User: The target is a bacterial DUF86 domain-containing protein: MSKRRDHDYVLDIIEALNRLEAYTADLSYEEFWHDTKTQDAVIRNIEVIGEAVKNLSPRLRRTSPQIPWRDMARARDKLIHHYFGINYEIVWTIATEELKTLQAKIEAVLTDLRQEK

The starting binder is a nanobody, numbered sequentially along its chain: EVQLVESGGGLVQPGGSLRLSCAASGFTFSKRPMSWVRQAPGKGLEWVAVIYAYTGRTDYVDSVKGRFTISRDNAKKSLYLQMNSLRAEDTAVYYCARASYFLWQGDDGYFDVRGQGTLVTVSS

Reply: The structures and binding effects described here, however believable, are computed rather than measured.

User: What do the binder swaps K31R and Y52F do in the first round?

Reply: The modelled interface improves, and this becomes the baseline. Binder R31 rests against target E97 as lysine does, but adds a salt bridge, despite the nearby positive charge of target K100. Meanwhile, binder R32 loses its salt bridge to target E98. Without the hydroxyl, binder F52 keeps its contact with target E89 and also reaches the hydrophobic I90. Either swap could supply the gain.

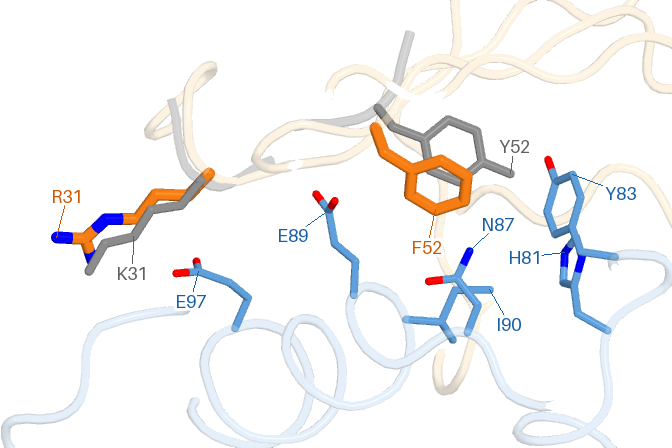
Y52F and K31R near target E89, I90 and E97, with old side chains gray, new ones orange and target residues blue. The close-ups each come from a single predicted structure, whose polar contacts are dashed; some don't hold up in repeat predictions, and the text doesn't count them.

User: What about Y101I, in CDR3?

Reply: It is predicted to bind more weakly, so the baseline stands. Like tyrosine, isoleucine lies against target I90 and I94 and hydrogen-bonds through its backbone to E98. These contacts don't explain the loss, though a flat ring may cover the patch better than a branched chain.

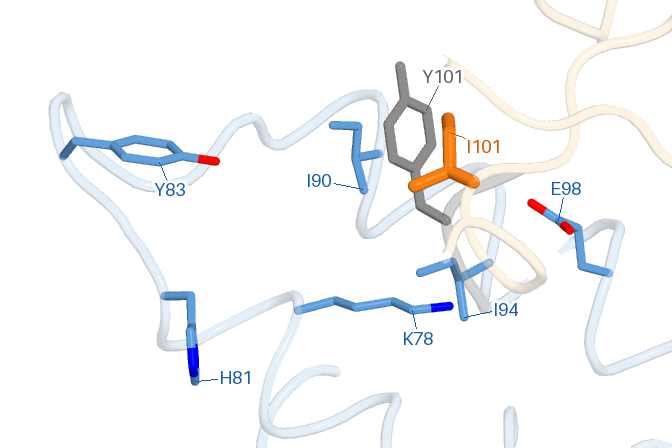
Y101I beside target I90, I94 and E98.

User: And S100R together with F102L?

Reply: The modelled interface deteriorates sharply, and neither swap is kept. In the baseline, binder S100 hydrogen-bonds to target E98, while F102 nestles among target M72, A75, I94, E98 and L99. The variant cannot be placed reliably on the target, so its contacts are unknown, and either swap could be responsible.

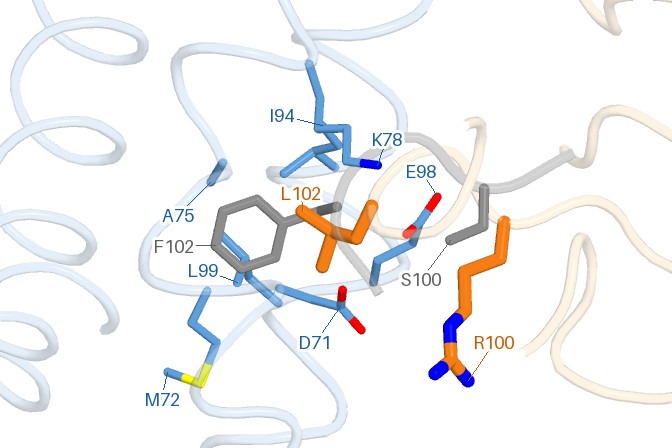
F102L and S100R with target M72, A75, I94, E98 and L99.

User: How does S100H fare alone?

Reply: It is predicted to bind far more weakly and is dropped. Serine's hydrogen bond to target E98 gives way to a glancing touch from histidine, and a new backbone hydrogen bond from binder W104 to target D71 does not compensate. The position seems to suit a small hydrogen-bond donor.

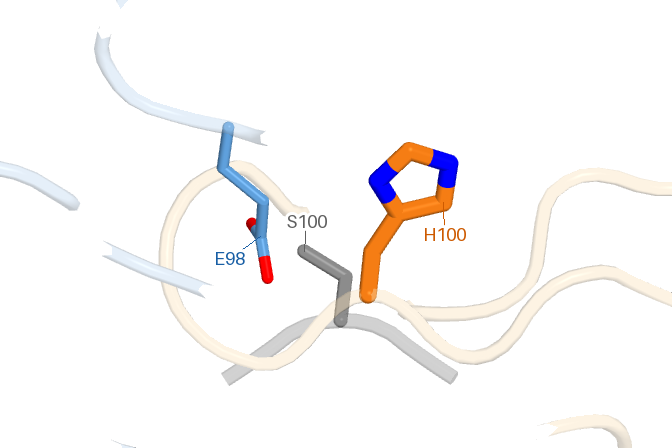
S100H next to target E98.

User: What happens with Y54H and F102Y?

Reply: Predicted binding is about the same, so the baseline stays. In CDR2, H54 retains tyrosine's contacts with target Y29 and E89, but hydrogen-bonds to W92 instead of packing against it. Binder Y102 still meets target I94, E98 and L99, while losing M72, A75 and the backbone hydrogen bond to K78. The swaps may each be neutral or may offset one another.

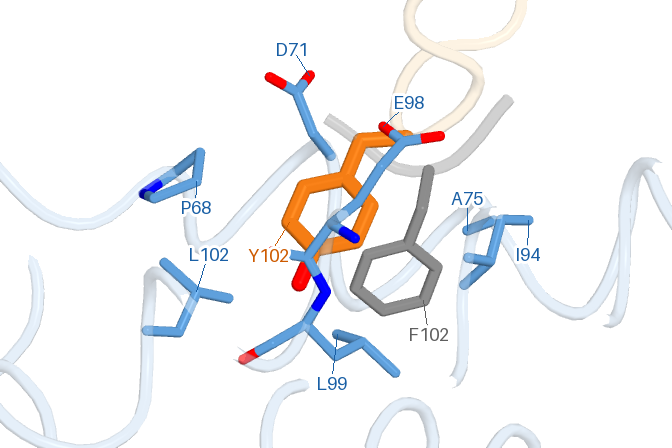
F102Y among target A75, I94, E98 and L99.

User: This round pairs R31A with Y101H. What follows?

Reply: Much weaker binding is predicted, and the pair is discarded. No dependable binding arrangement emerges. Alanine cannot form arginine's salt bridge to target E97, and histidine offers a smaller, more polar ring to target I90 and I94. Both are plausible costs.

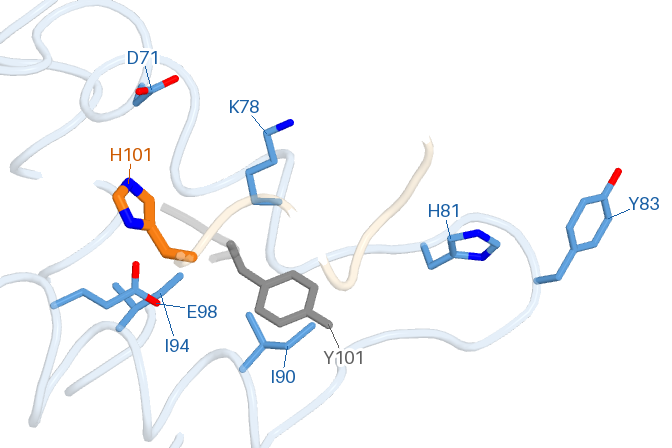
Y101H near target I90, I94 and E98.

User: What does S100T do?

Reply: The modelled interface is essentially unchanged, and serine stays. Threonine makes the same hydrogen bond to target E98, which suggests that a small hydroxyl-bearing side chain is sufficient and an extra methyl is tolerated.

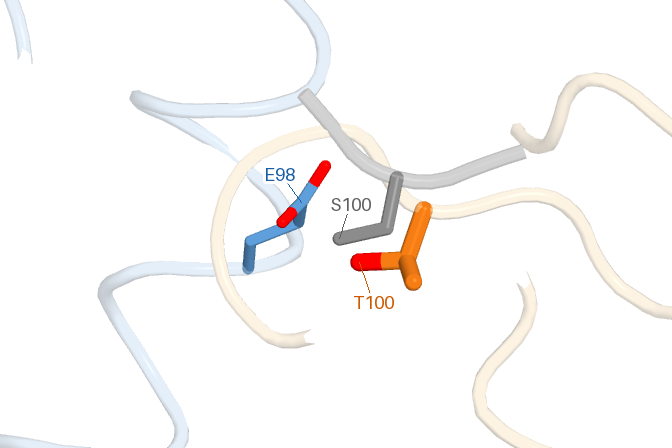
S100T beside target E98.

User: And F102L by itself?

Reply: This variant is predicted to bind more tightly and becomes the baseline. Leucine keeps the backbone hydrogen bonds to target K78 and E98 and the packing against E98 and L99, trading M72, A75 and I94 for D71. A smaller hydrophobic side chain may settle more comfortably here, although the contacts alone don't explain the gain. Suspicion for the earlier paired loss now falls on S100R.

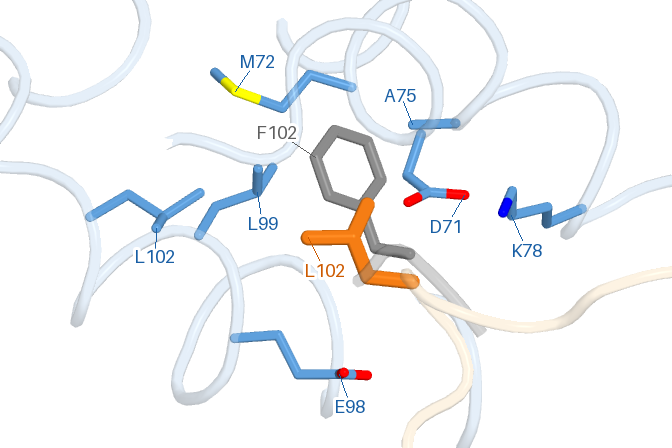
F102L among target D71, K78, E98 and L99.

User: What comes of Y101F?

Reply: The modelled interface improves, and F101 joins the baseline. Both rings sit against target I90, T93 and I94, with a backbone hydrogen bond to E98. Binder F52 also picks up target I90, a contact missing from the preceding baseline's model. Removing the hydroxyl probably suits this largely nonpolar patch while preserving the ring's shape.

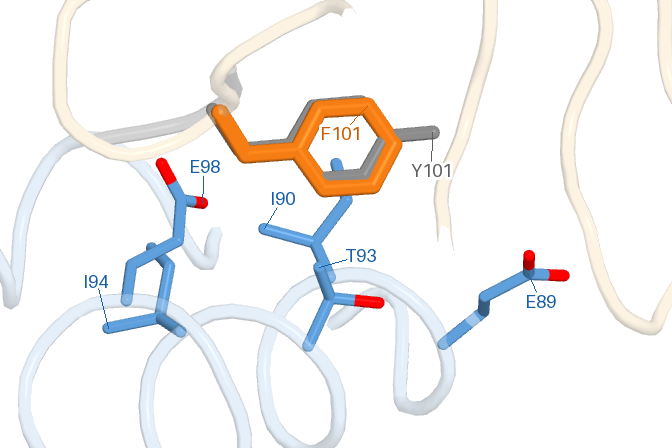
Y101F beside target I90, T93 and I94.

User: How about F52Y with F101Y?

Reply: The pair is predicted to bind more weakly, so both phenylalanines remain. Binder Y52 touches target E89 but no longer I90, while Y101 keeps the same partners. Elsewhere, binder P33 loses contact with target T93, and binder T55 loses a hydrogen bond to target E89. The previous round already favors phenylalanine at 101, so position 52's share is uncertain.

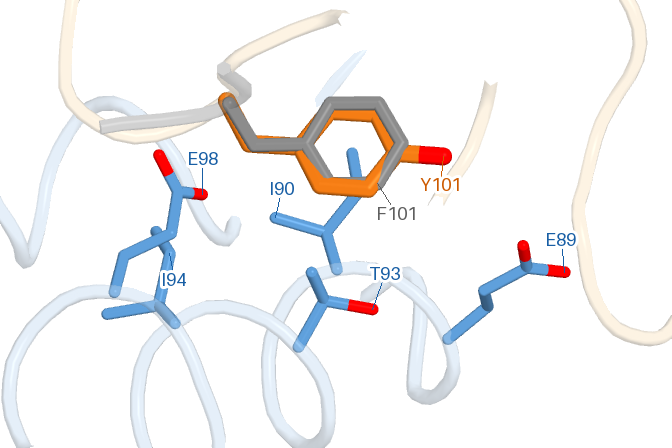
F101Y with target I90, T93 and I94.

User: What do R31S and A53K give?

Reply: The modelled interface deteriorates greatly, and the baseline holds. Binder S31 hydrogen-bonds to target E97, replacing arginine's packing and salt bridge. Binder K53 keeps alanine's backbone hydrogen bond to target E89 but gains no salt bridge. The lost charge pair, lysine's bulk or both could be to blame.

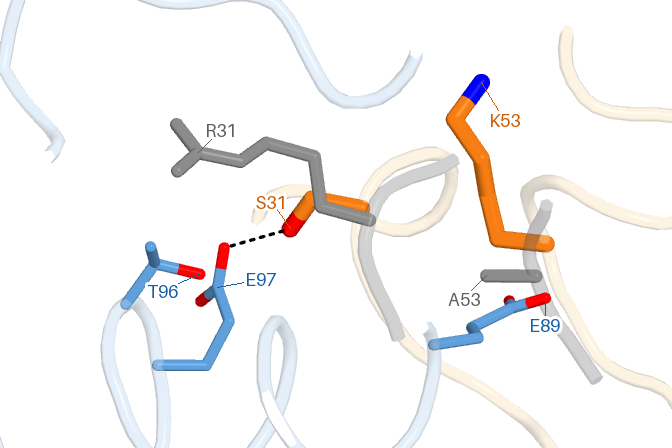
R31S and A53K near target E89 and E97.

User: What about R57A, in CDR2?

Reply: Predicted binding hardly moves, and the swap is not adopted. Arginine only grazes target H81 and N87, and alanine makes no lasting contact, so this side chain appears to contribute little.

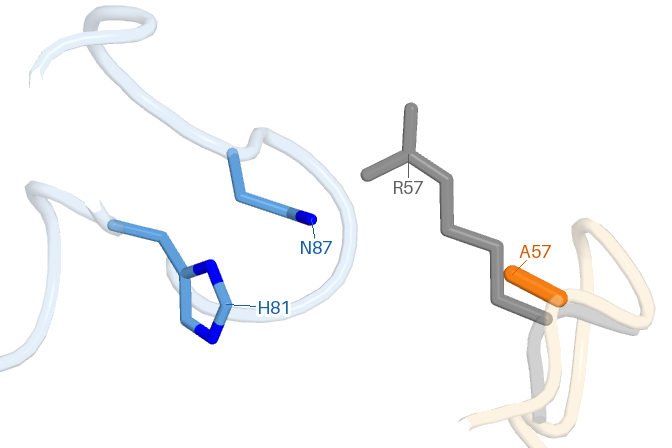
R57A with target H81 and N87.

User: And Q105D with Y110G, both in CDR3?

Reply: Together they are predicted to bind more tightly, giving a new baseline. Binder Q105 brushes target D71, whereas D105 brushes target R74. Neither tyrosine nor glycine at 110 touches the target consistently. Such faint contacts don't explain the gain. Attraction to R74 or altered loop flexibility might, but neither swap can be credited alone.

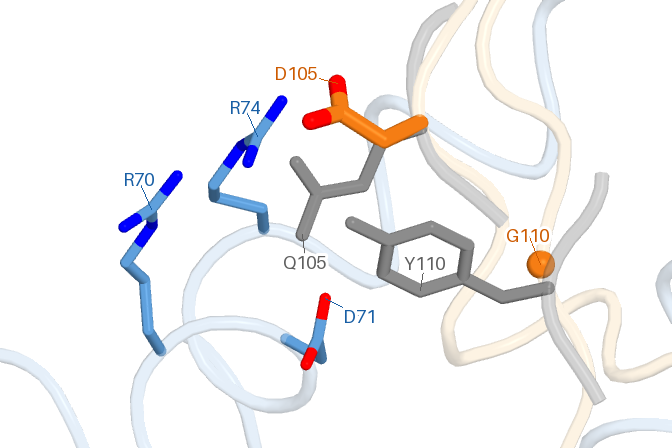
Q105D and Y110G with target R70, D71 and R74.

User: What is the effect of R31N and L102D?

Reply: The modelled interface deteriorates severely, so both are set aside. The binder has no trustworthy placement. Asparagine lacks the charge to pair with target E97, and aspartate would put a negative charge where leucine meets target D71, E98 and L99. Repulsion from those acids is a reasonable guess.

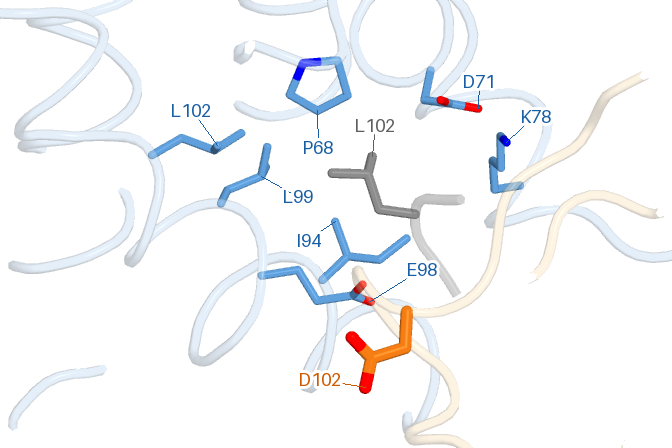
L102D, laid onto the earlier design's pose, near target D71, E98 and L99.

User: How does R57L turn out?

Reply: The modelled interface holds steady, and R57 stays. Leucine skims target N87 just as arginine does, again suggesting a peripheral position.

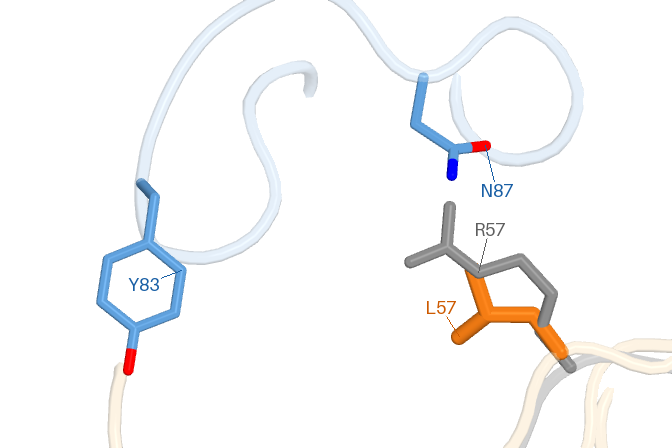
R57L with target Y83 and N87.

User: What about a round with F52R and L102W?

Reply: This design is predicted to bind far more weakly and is not kept. Its position on the target is uncertain. Arginine would bring charge to where binder F52 meets target E89 and the nonpolar I90, while tryptophan may crowd leucine's site by target D71, E98 and L99. Their effects cannot be separated.

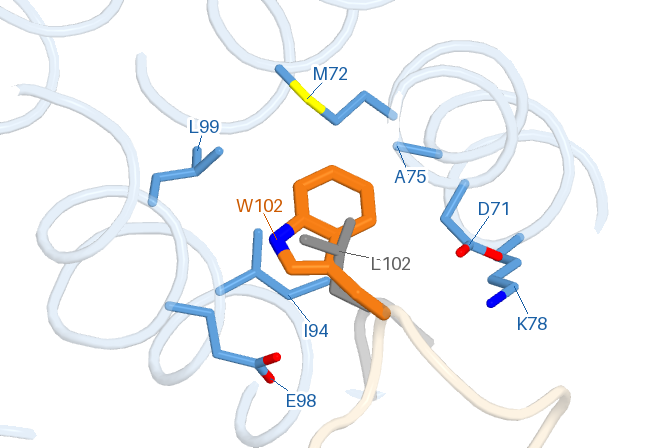
L102W among target D71, K78, E98 and L99.

User: And S100R on its own?

Reply: The modelled interface deteriorates markedly, leaving the baseline in place. Arginine leans against target E98 but, despite its opposite charge, forms neither a salt bridge nor serine's hydrogen bond. Binder Y54 also loses its hydrogen bond to target W92. Binder L102 gains contact with target A75, and binder D112 no longer sits near the like-charged target E98, but these changes do not compensate. As with histidine, a larger side chain seems unable to do the hydroxyl's job.

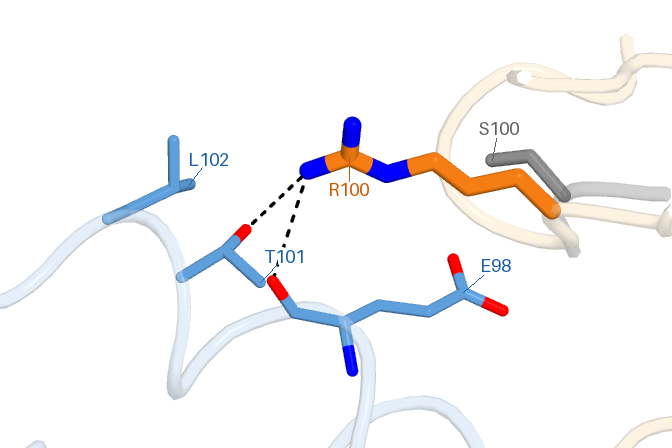
S100R beside target E98, T101 and L102.

User: What do F52D and L102N do?

Reply: They are predicted to bind much more weakly and are dropped. No convincing complex forms in the model. Aspartate would replace the ring against target E89 and I90 with an acid that E89 could repel, and asparagine would put a polar amide beside target L99. Either could undermine the hydrophobic packing.

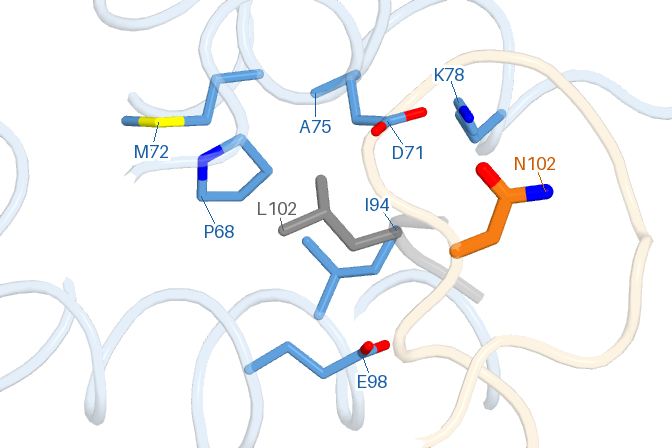
L102N, laid onto the earlier design's pose, near target D71, K78 and E98.

User: Which design comes out best overall?

Reply: The baseline carrying K31R, Y52F, Y101F, F102L, Q105D and Y110G is predicted to bind far more tightly than the start, with a confidently modelled interface: EVQLVESGGGLVQPGGSLRLSCAASGFTFSRRPMSWVRQAPGKGLEWVAVIFAYTGRTDYVDSVKGRFTISRDNAKKSLYLQMNSLRAEDTAVYYCARASFLLWDGDDGGFDVRGQGTLVTVSS

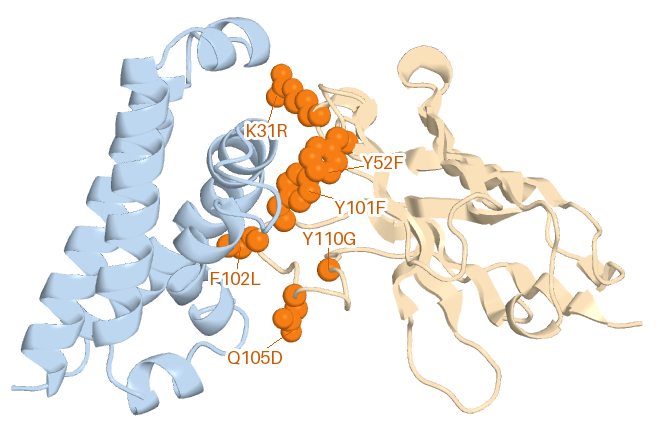
The whole final complex, with the target pale blue, the binder pale orange and side chains that differ from the start as orange spheres.

User: What does this target want from a binder?

Reply: The predictions favor hydrophobic packing on its helices, combined with polar contacts to its glutamates. In the binder's CDR3, that means serine or threonine at 100 to hydrogen-bond with target E98, phenylalanine at 101 over target I90, T93 and I94, and leucine at 102 against target L99. The loop's backbone adds hydrogen bonds to target K78 and E98.

In CDR1, the favored design pairs R31 and R32 with target E97 and E98. In CDR2, F52 covers target I90, Y54 meets target Y29 and W92, and the backbone of residues 53 to 55 holds target E89. Support for binder R31, F52, D105 and G110 comes only from paired swaps, while position 57 appears tolerant.

The predictions disfavor bulky side chains at binder position 100, even a positive one facing an acid, and isoleucine at 101. Less certainly, because those swaps come in pairs, they also argue against removing the charge at 31, adding charge at 52 or 53, and placing aspartate, asparagine or tryptophan at 102.